How does a small protein grip a surface where greasy side chains lie among charged and polar ones? Covering hydrocarbon pays, but a polar group stripped of water needs a new partner. This is the problem posed by our target, the replicative helicase inhibitor G39P N-terminal domain-containing protein.

Target: MKYEEFKNIAITLKAAFPALKAFENDEGIRTWYEMLKDLDYAVASAAVSAYIRESPYPPAIADIRNISRKIVVPDWSIEWQKLLKNASFEELNAPAQYAVQTLTEEYVREMLESSERVVLCMKEFERLYNNFFRLSRQDEEVLKKLGVWSNGIGFIQMQPKLLITADGRELE

Starting minibinder, 70 residues: SKMEKFKIYKKEFMNNPALKELAKENGVDLDKITTPEEFEAGMDKLIRRLKKKLSHVAFVIRPWMREYKQ

Computed backbone of the complex, before any changes:
């Protein structure tokens, strides 16, 4: 989001939580913006509204980021249902693709054919789905250098095709 | 042809200096790769080494290599 958009969020938070001293001046507002600027404005605004309705206490930056993620990323169980219905790899979202790729498509296919093993595979899928959002600092730094890291919602919008030509043509 | 696809994919990989440097840091010197077979082996090595510490980077690169191998 742009800084001017974040200032509207800061006004809302200050109105809801007058004791939030970080927003008493532009320095505090800018500091929070640097930690939240990667979020889409509509998503972050919705996350703040949801938080205000559920908590009497001022949020941490992490509270806004966590709710924003839940707004944009479907629960792991939605993607799991796609797998149970034989969805192709390409039909999965990025966290689900990460989980399947880590387990391998062959392993997942084998486990889904077994009524005894499917629950184990489901638990492994859930764990890996959630681990997608726990990027190491090294992963994040390299992805930024590669030009594929665009914002905090970029976990969902991460392009699996890294090398698109300068004219927008795909190599595939 | 295999050779034409190799030249296109190698060129696109090398057009990103960060990718070229990343490959070299992991023992894959793209400047020394002259055949499609060397390129495929090099990329498999790169993905294998990245999976240990940079699993999300490996995730981003792997679909591109799957497309190359088709």
């Amino acid at each position: 989001m742009k800084y001017e958009e974040f200032k509207n969020i800061a006004i809302t938070l200050k109105a809801a939580f007058p004791a939030l001293k970080a927003f008493e001046n532009d320095e505090g507002i800018r500091t929070w913006y640097e930690m939240l600027k990667d979020l889409d404005y509509a998503v972050a605004s919705a996350a703040v509204s949801a938080y205000i309705r559920e908590s009497p206490y001022p949020p941490a930056i992490a509270d806004i980021r966590n709710i924003s993620r839940k707004i944009v990323v479907p629960d792991w169980s939605i993607e799991w249902q796609k797998l149970l219905k034989n969805a192709s790899f390409e039909e999965l979202n990025a966290p689900a693709q990460y989980a399947v790729q880590t387990l391998t498509e062959e392993y997942v296919r084998e486990m889904l054919e077994s009524s005894e093993r499917v629950v184990l595979c489901m638990k492994e899928f859930e764990r890996l789905y959630n681990n997608f959002f726990r990027l190491s600092r090294q992963d994040e730094e390299v992805l930024k250098k590669l030009g594929v890291w665009s914002n905090g919602i970029g976990f969902i919008q991460m392009q699996p095709k890294l090398l698109i030509t300068a004219d927008g043509r795909e190599l595939e | 042809s295999k050779m034409e696809k190799f030249k296109i994919y190698k060129k696109e990989f090398m057009n990103n200096p960060a990718l070229k440097e990343l490959a070299k840091e992991n023992g894959v010197d793209l400047d020394k790769i002259t055949t499609p077979e060397e390129f495929e082996a090099g990329m498999d090595k790169l993905i294998r080494r990245l999976k240990k510490k940079l699993s999300h980077v490996a995730f981003v690169i792997r679909p591109w290599m799957r497309e190359y191998k088709q």

Every structure here, and every gain, loss or tie, is computed rather than measured. Each trial makes substitutions in the baseline, the best binder so far.

What does Val60Met do?

Prediction: It is very harmful. Val60, in the binder's fourth helix, rests against target Leu143 and Met158, and with methionine the binder cannot be placed reliably. The longer chain may not fit.

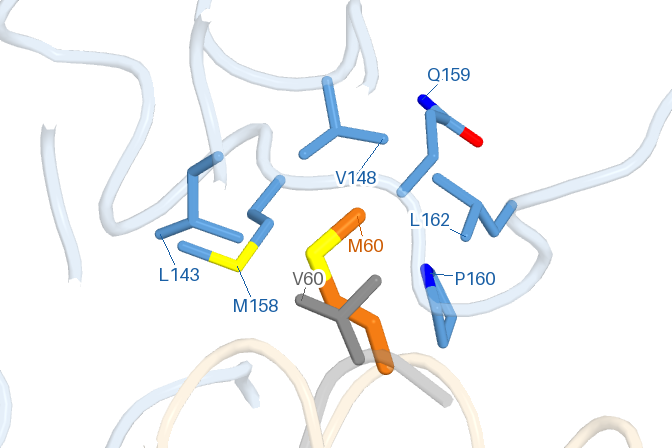
Val60Met overlaid on the earlier pose, with the old side chain gray, the new one orange, and target residues including Leu143 and Met158 blue. These views use one predicted model apiece and draw its polar contacts as dashes; only those that persist from model to model count as bonds in the text.

How about Leu54Gln + His56Tyr + Pro63Thr?

Prediction: The combination is inferior by the score. Gln54 gives up leucine's packing on target Gln138, Asp139 and Val142. Tyr56 still packs but lacks histidine's hydrogen bonds, and binder Val57 loses its backbone bond to target Asp139. Thr63, like proline, only grazes the target. No single substitution can take the blame.

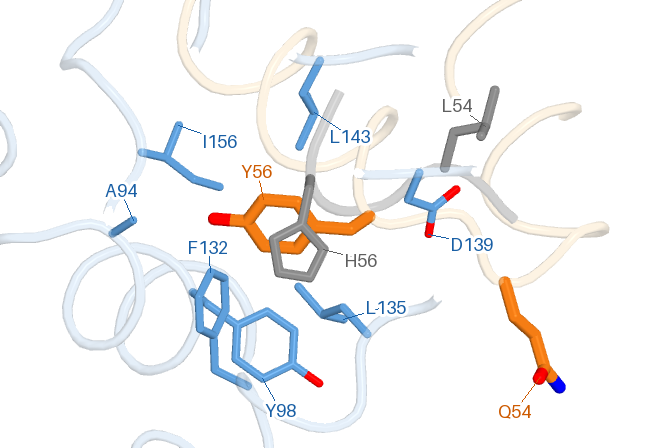
His56Tyr and Leu54Gln with target Tyr98, Phe132, Leu135 and Asp139.

What if Glu12Arg reverses a charge in the first helix?

Prediction: This is helpful, and Arg12 enters the baseline. Glutamate lies against target Leu171, whereas arginine just brushes target Glu170. A positive charge may suit that acidic neighborhood, though so faint a contact explains little.

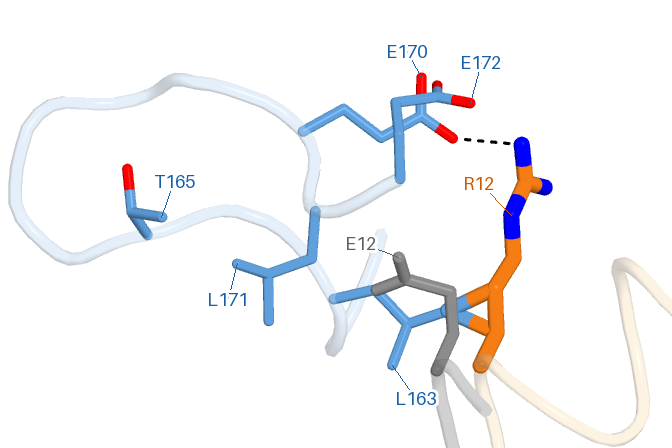
Glu12Arg with target Glu170, Leu171 and Glu172.

How does Val60Thr fare?

Prediction: It is far inferior by the score. Valine now touches target Leu143 and Val148, while threonine yields no dependable complex. The two are similar in shape, so the likely cost is a hydroxyl in a greasy spot.

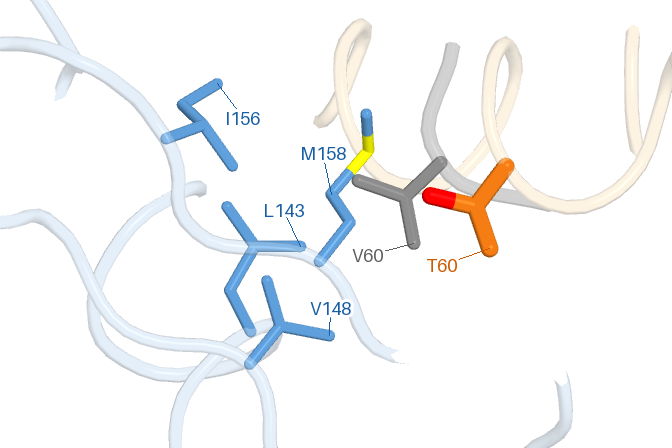
Val60Thr overlaid on the earlier pose, with target Leu143 and Val148.

What comes of shortening a side chain with Glu67Asp?

Prediction: The substitution is very harmful, leaving the binder's placement uncertain. Glu67 has no lasting target contact, so contacts do not explain this. Aspartate's weaker tendency to form helices is one possibility.

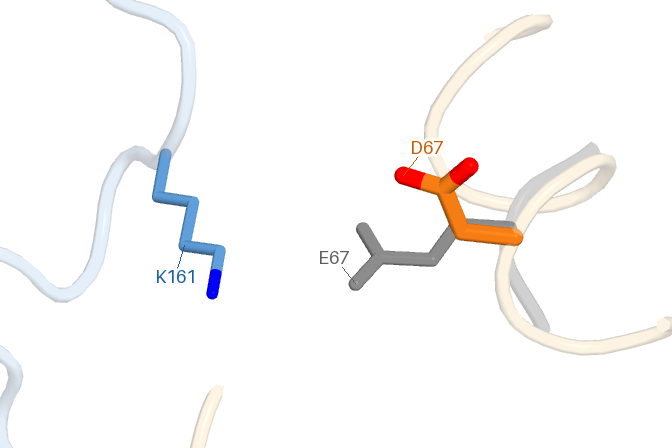
Glu67Asp overlaid on the earlier pose, with target Lys161.

And Phe59Leu?

Prediction: This too is very harmful. Phenylalanine spreads across target Ala94, Gln97, Tyr98, Gln101 and Phe132, and no convincing arrangement emerges with leucine. A smaller hydrophobic group apparently cannot replace the broad ring.

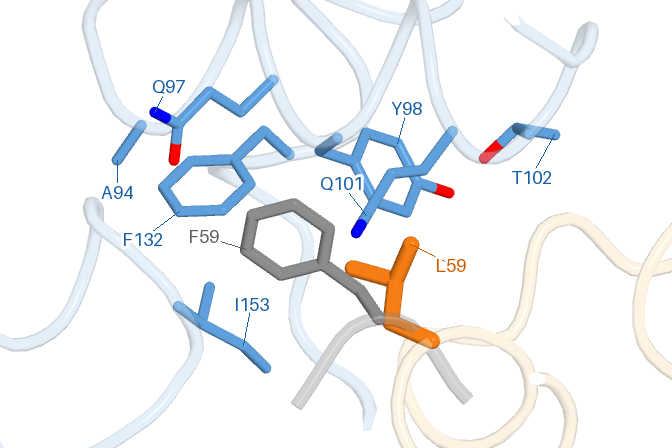
Phe59Leu with target Ala94, Gln97, Tyr98, Gln101 and Phe132.

What happens with Pro63Lys?

Prediction: It is superior by the score and joins Arg12 in the baseline. Proline has no consistent partner, whereas lysine hydrogen-bonds to target Gln97, and binder His56 gains a bond to target Asp139. Removing proline may also steady the fourth helix.

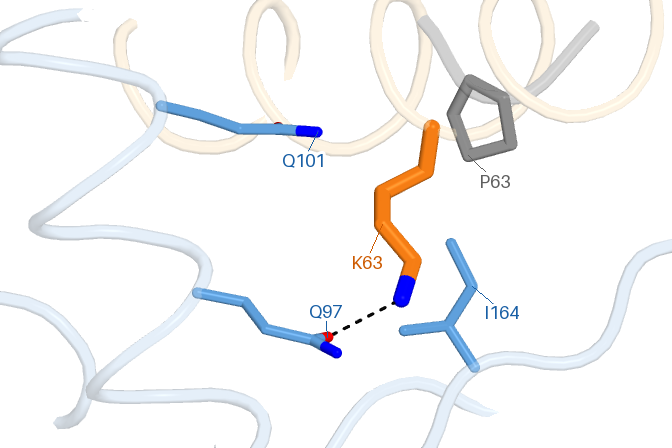
Pro63Lys with target Gln97, Gln101 and Ile164.

What does His56Tyr do alone?

Prediction: It is harmful. Tyrosine keeps much of the packing and the backbone bond to target Asp139, but loses histidine's side-chain bonds to Asp139 and to the backbone of target Asn131 and Phe132. Histidine's ring nitrogens seem to offer something that bulk cannot.

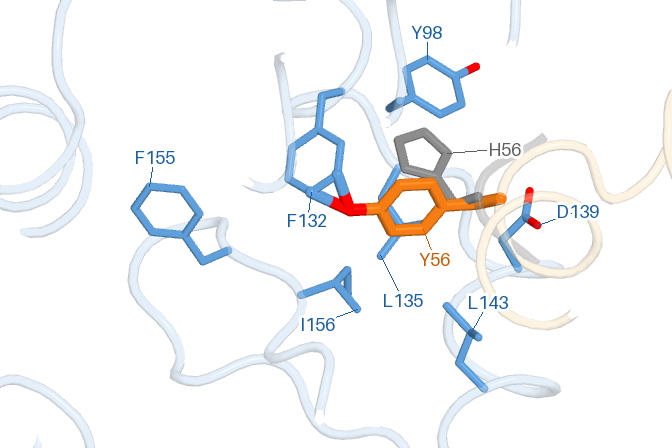
His56Tyr with target Tyr98, Phe132, Leu135 and Asp139.

Where does Ser55Asp + His56Phe + Lys63Ala lead?

Prediction: The result is far inferior by the score. Asp55 preserves serine's hydrogen bond to target Tyr98, but Phe56 cannot make histidine's side-chain bonds, and Ala63 drops the bond to target Gln97. These losses plausibly contribute, though their shares cannot be separated.

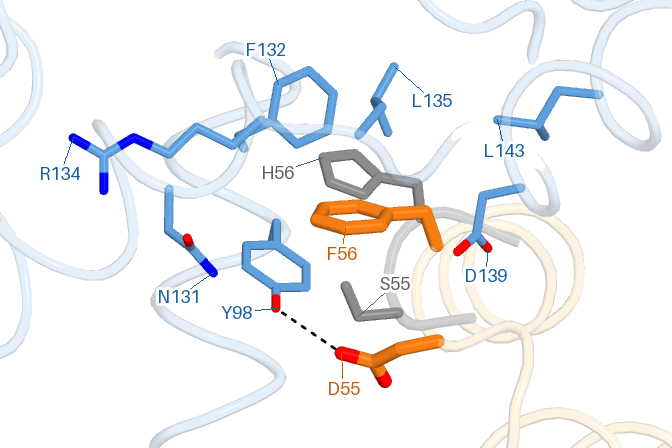
His56Phe and Ser55Asp with target Tyr98, Asn131, Phe132 and Asp139.

What about Phe59Thr?

Prediction: It is very harmful. The baseline's ring covers target Gln97, Tyr98, Phe132 and Phe155, and with threonine the binder finds no clear seat. As with leucine, lost aromatic surface is the likely cause.

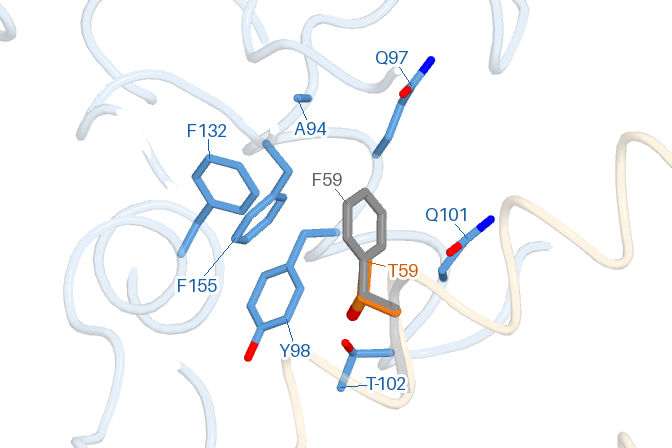
Phe59Thr overlaid on the earlier pose, with target Gln97, Tyr98, Phe132 and Phe155.

How does the loop before the fourth helix take Leu54Arg?

Prediction: By the score, the variant is far inferior, and its position on the target is unresolved. Leucine lies against target Gln138, Asp139 and Val142. Arginine's charge may be costly to bury there, even near an aspartate.

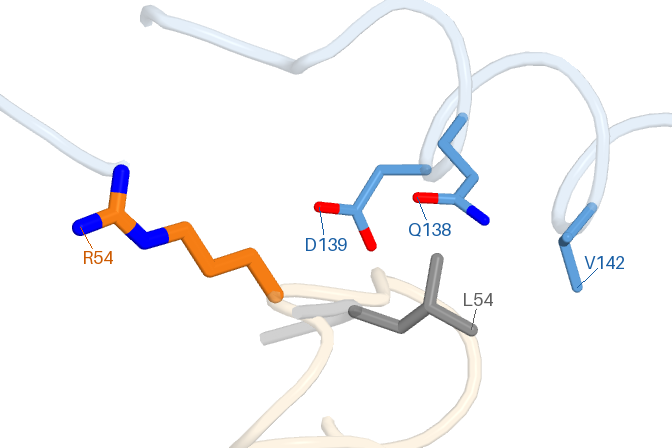
Leu54Arg overlaid on the earlier pose, with target Gln138, Asp139 and Val142.

And next door, Ser55Lys?

Prediction: It is harmless but brings no advantage, so serine stays. Lysine loses the hydrogen bond to target Tyr98, still leans on that ring, and adds a backbone bond to target Asp139. Serine's hydroxyl appears dispensable.

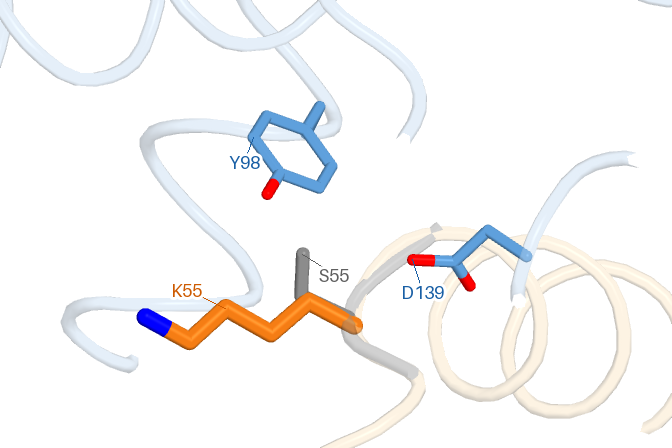
Ser55Lys with target Tyr98 and Asp139.

What follows from Val57Asn?

Prediction: The change is very harmful and gives no trustworthy complex. Valine nestles against target Asp139, Val142 and Leu143 while its backbone bonds to Asp139. A polar amide probably suits the two hydrophobic neighbors poorly.

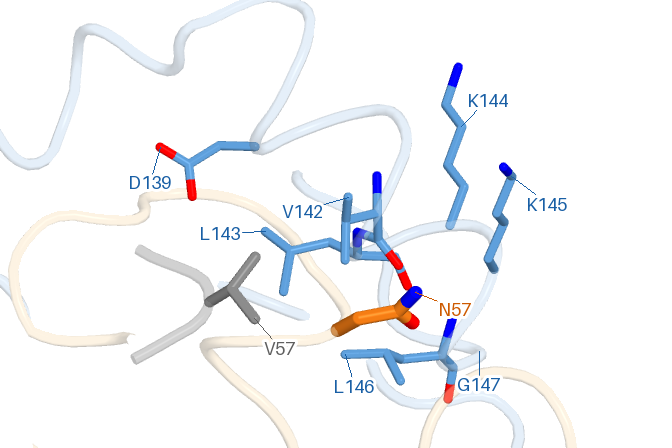
Val57Asn overlaid on the earlier pose, with target Asp139, Val142 and Leu143.

How does Leu54Tyr compare?

Prediction: It is about level by the score, and leucine remains. Tyrosine covers the same target residues, Gln138, Asp139 and Val142. Since a large ring fits, arginine's trouble seems unlikely to be size alone.

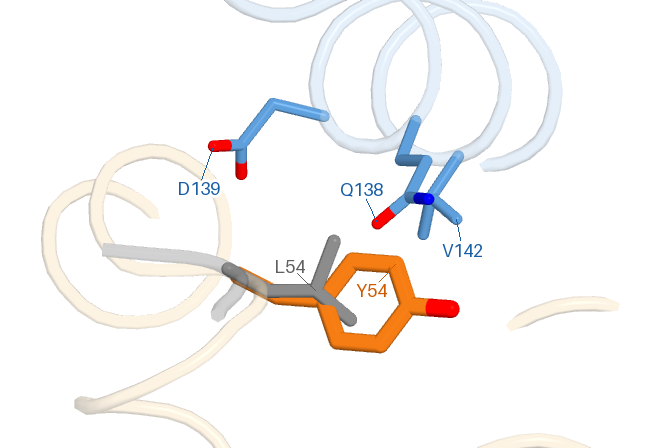
Leu54Tyr with target Gln138, Asp139 and Val142.

What does Ala18Val do in the second helix?

Prediction: It is harmless, and the baseline stands. Alanine touches target Lys145, and valine reaches Leu146 as well. However, binder Asn16 and Leu19 lose their hold on that leucine, so gains and losses may cancel.

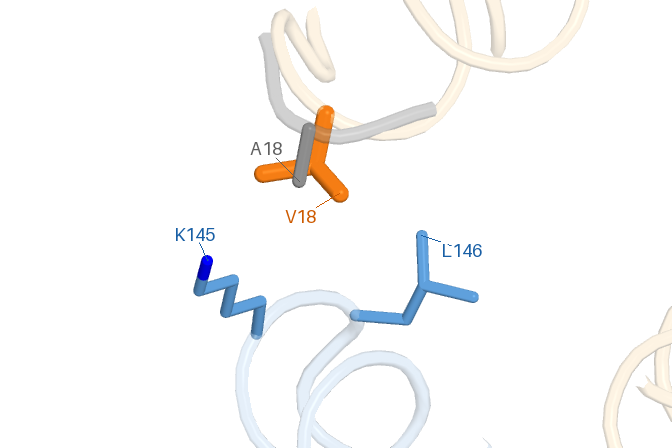
Ala18Val with target Lys145 and Leu146.

What about Met3Glu + Ser55Pro + Glu67Gln?

Prediction: Together they are far superior by the score, and all three are kept. The binder shifts on the target. Residue 3 has no steady contact before or after, and Pro55 gives up target Tyr98 and only skims Asp139. Where Glu67 grazes target Lys161, Gln67 settles against target Thr104 and Tyr107.

Elsewhere, binder Arg12 gains a salt bridge to target Glu106, Ala18 reaches target Leu146, and Phe59 meets target Leu128. Binder His56 releases target Tyr98 and the backbone of Asn131 and Phe132. The new seating may explain the gain, but no substitution earns the credit alone.

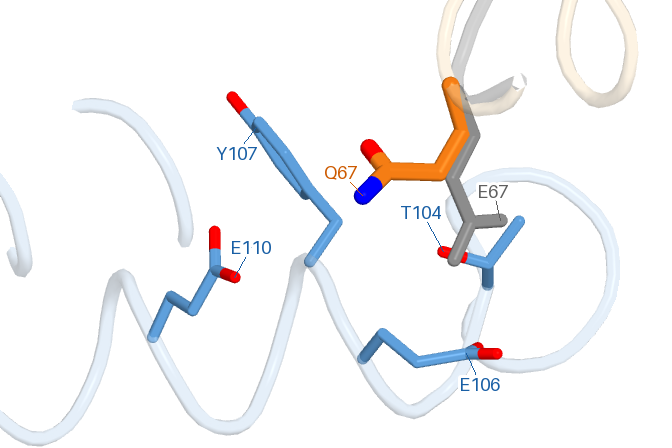
Glu67Gln, with the old binder overlaid on the new pose, beside target Thr104, Glu106 and Tyr107.

The best design overall thus carries Met3Glu + Glu12Arg + Ser55Pro + Pro63Lys + Glu67Gln and is far superior to the start by the score.

Final sequence: SKEEKFKIYKKRFMNNPALKELAKENGVDLDKITTPEEFEAGMDKLIRRLKKKLPHVAFVIRKWMRQYKQ

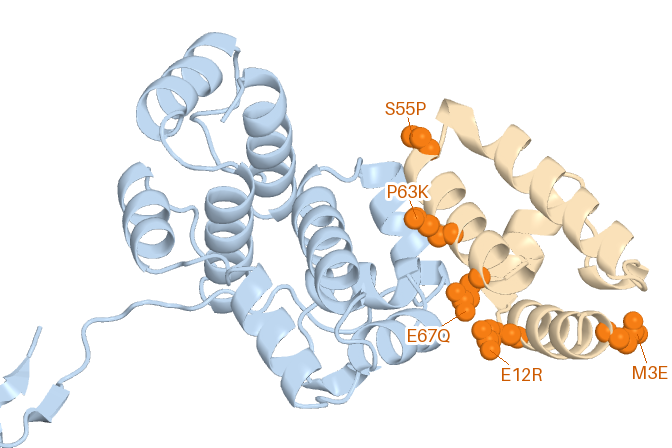
The final complex, with the target pale blue, the binder pale orange, and side chains that differ from the start as orange spheres.

What, then, does this target want? The predictions favor an interface carried by the binder's fourth helix and the loop before it. They favor leucine or tyrosine at 54, compact hydrophobic valines at 57 and 60 against target Leu143, and phenylalanine at 59. Histidine at 56 supplies polar anchoring, bonding to target Asp139 alongside the binder backbone at 56 and 57.

Around this core, binder Asn16, Ala18, Leu19 and Leu22 gather at target Leu146, and binder Trp64 meets target Gln101 and Val148. The predictions also favor arginine at 12, lysine over proline at 63, and Glu3, Pro55 and Gln67 as a set. They disfavor polar replacements for either valine, methionine at 60, smaller nonaromatic side chains at 59, tyrosine at 56, arginine at 54 and aspartate at 67.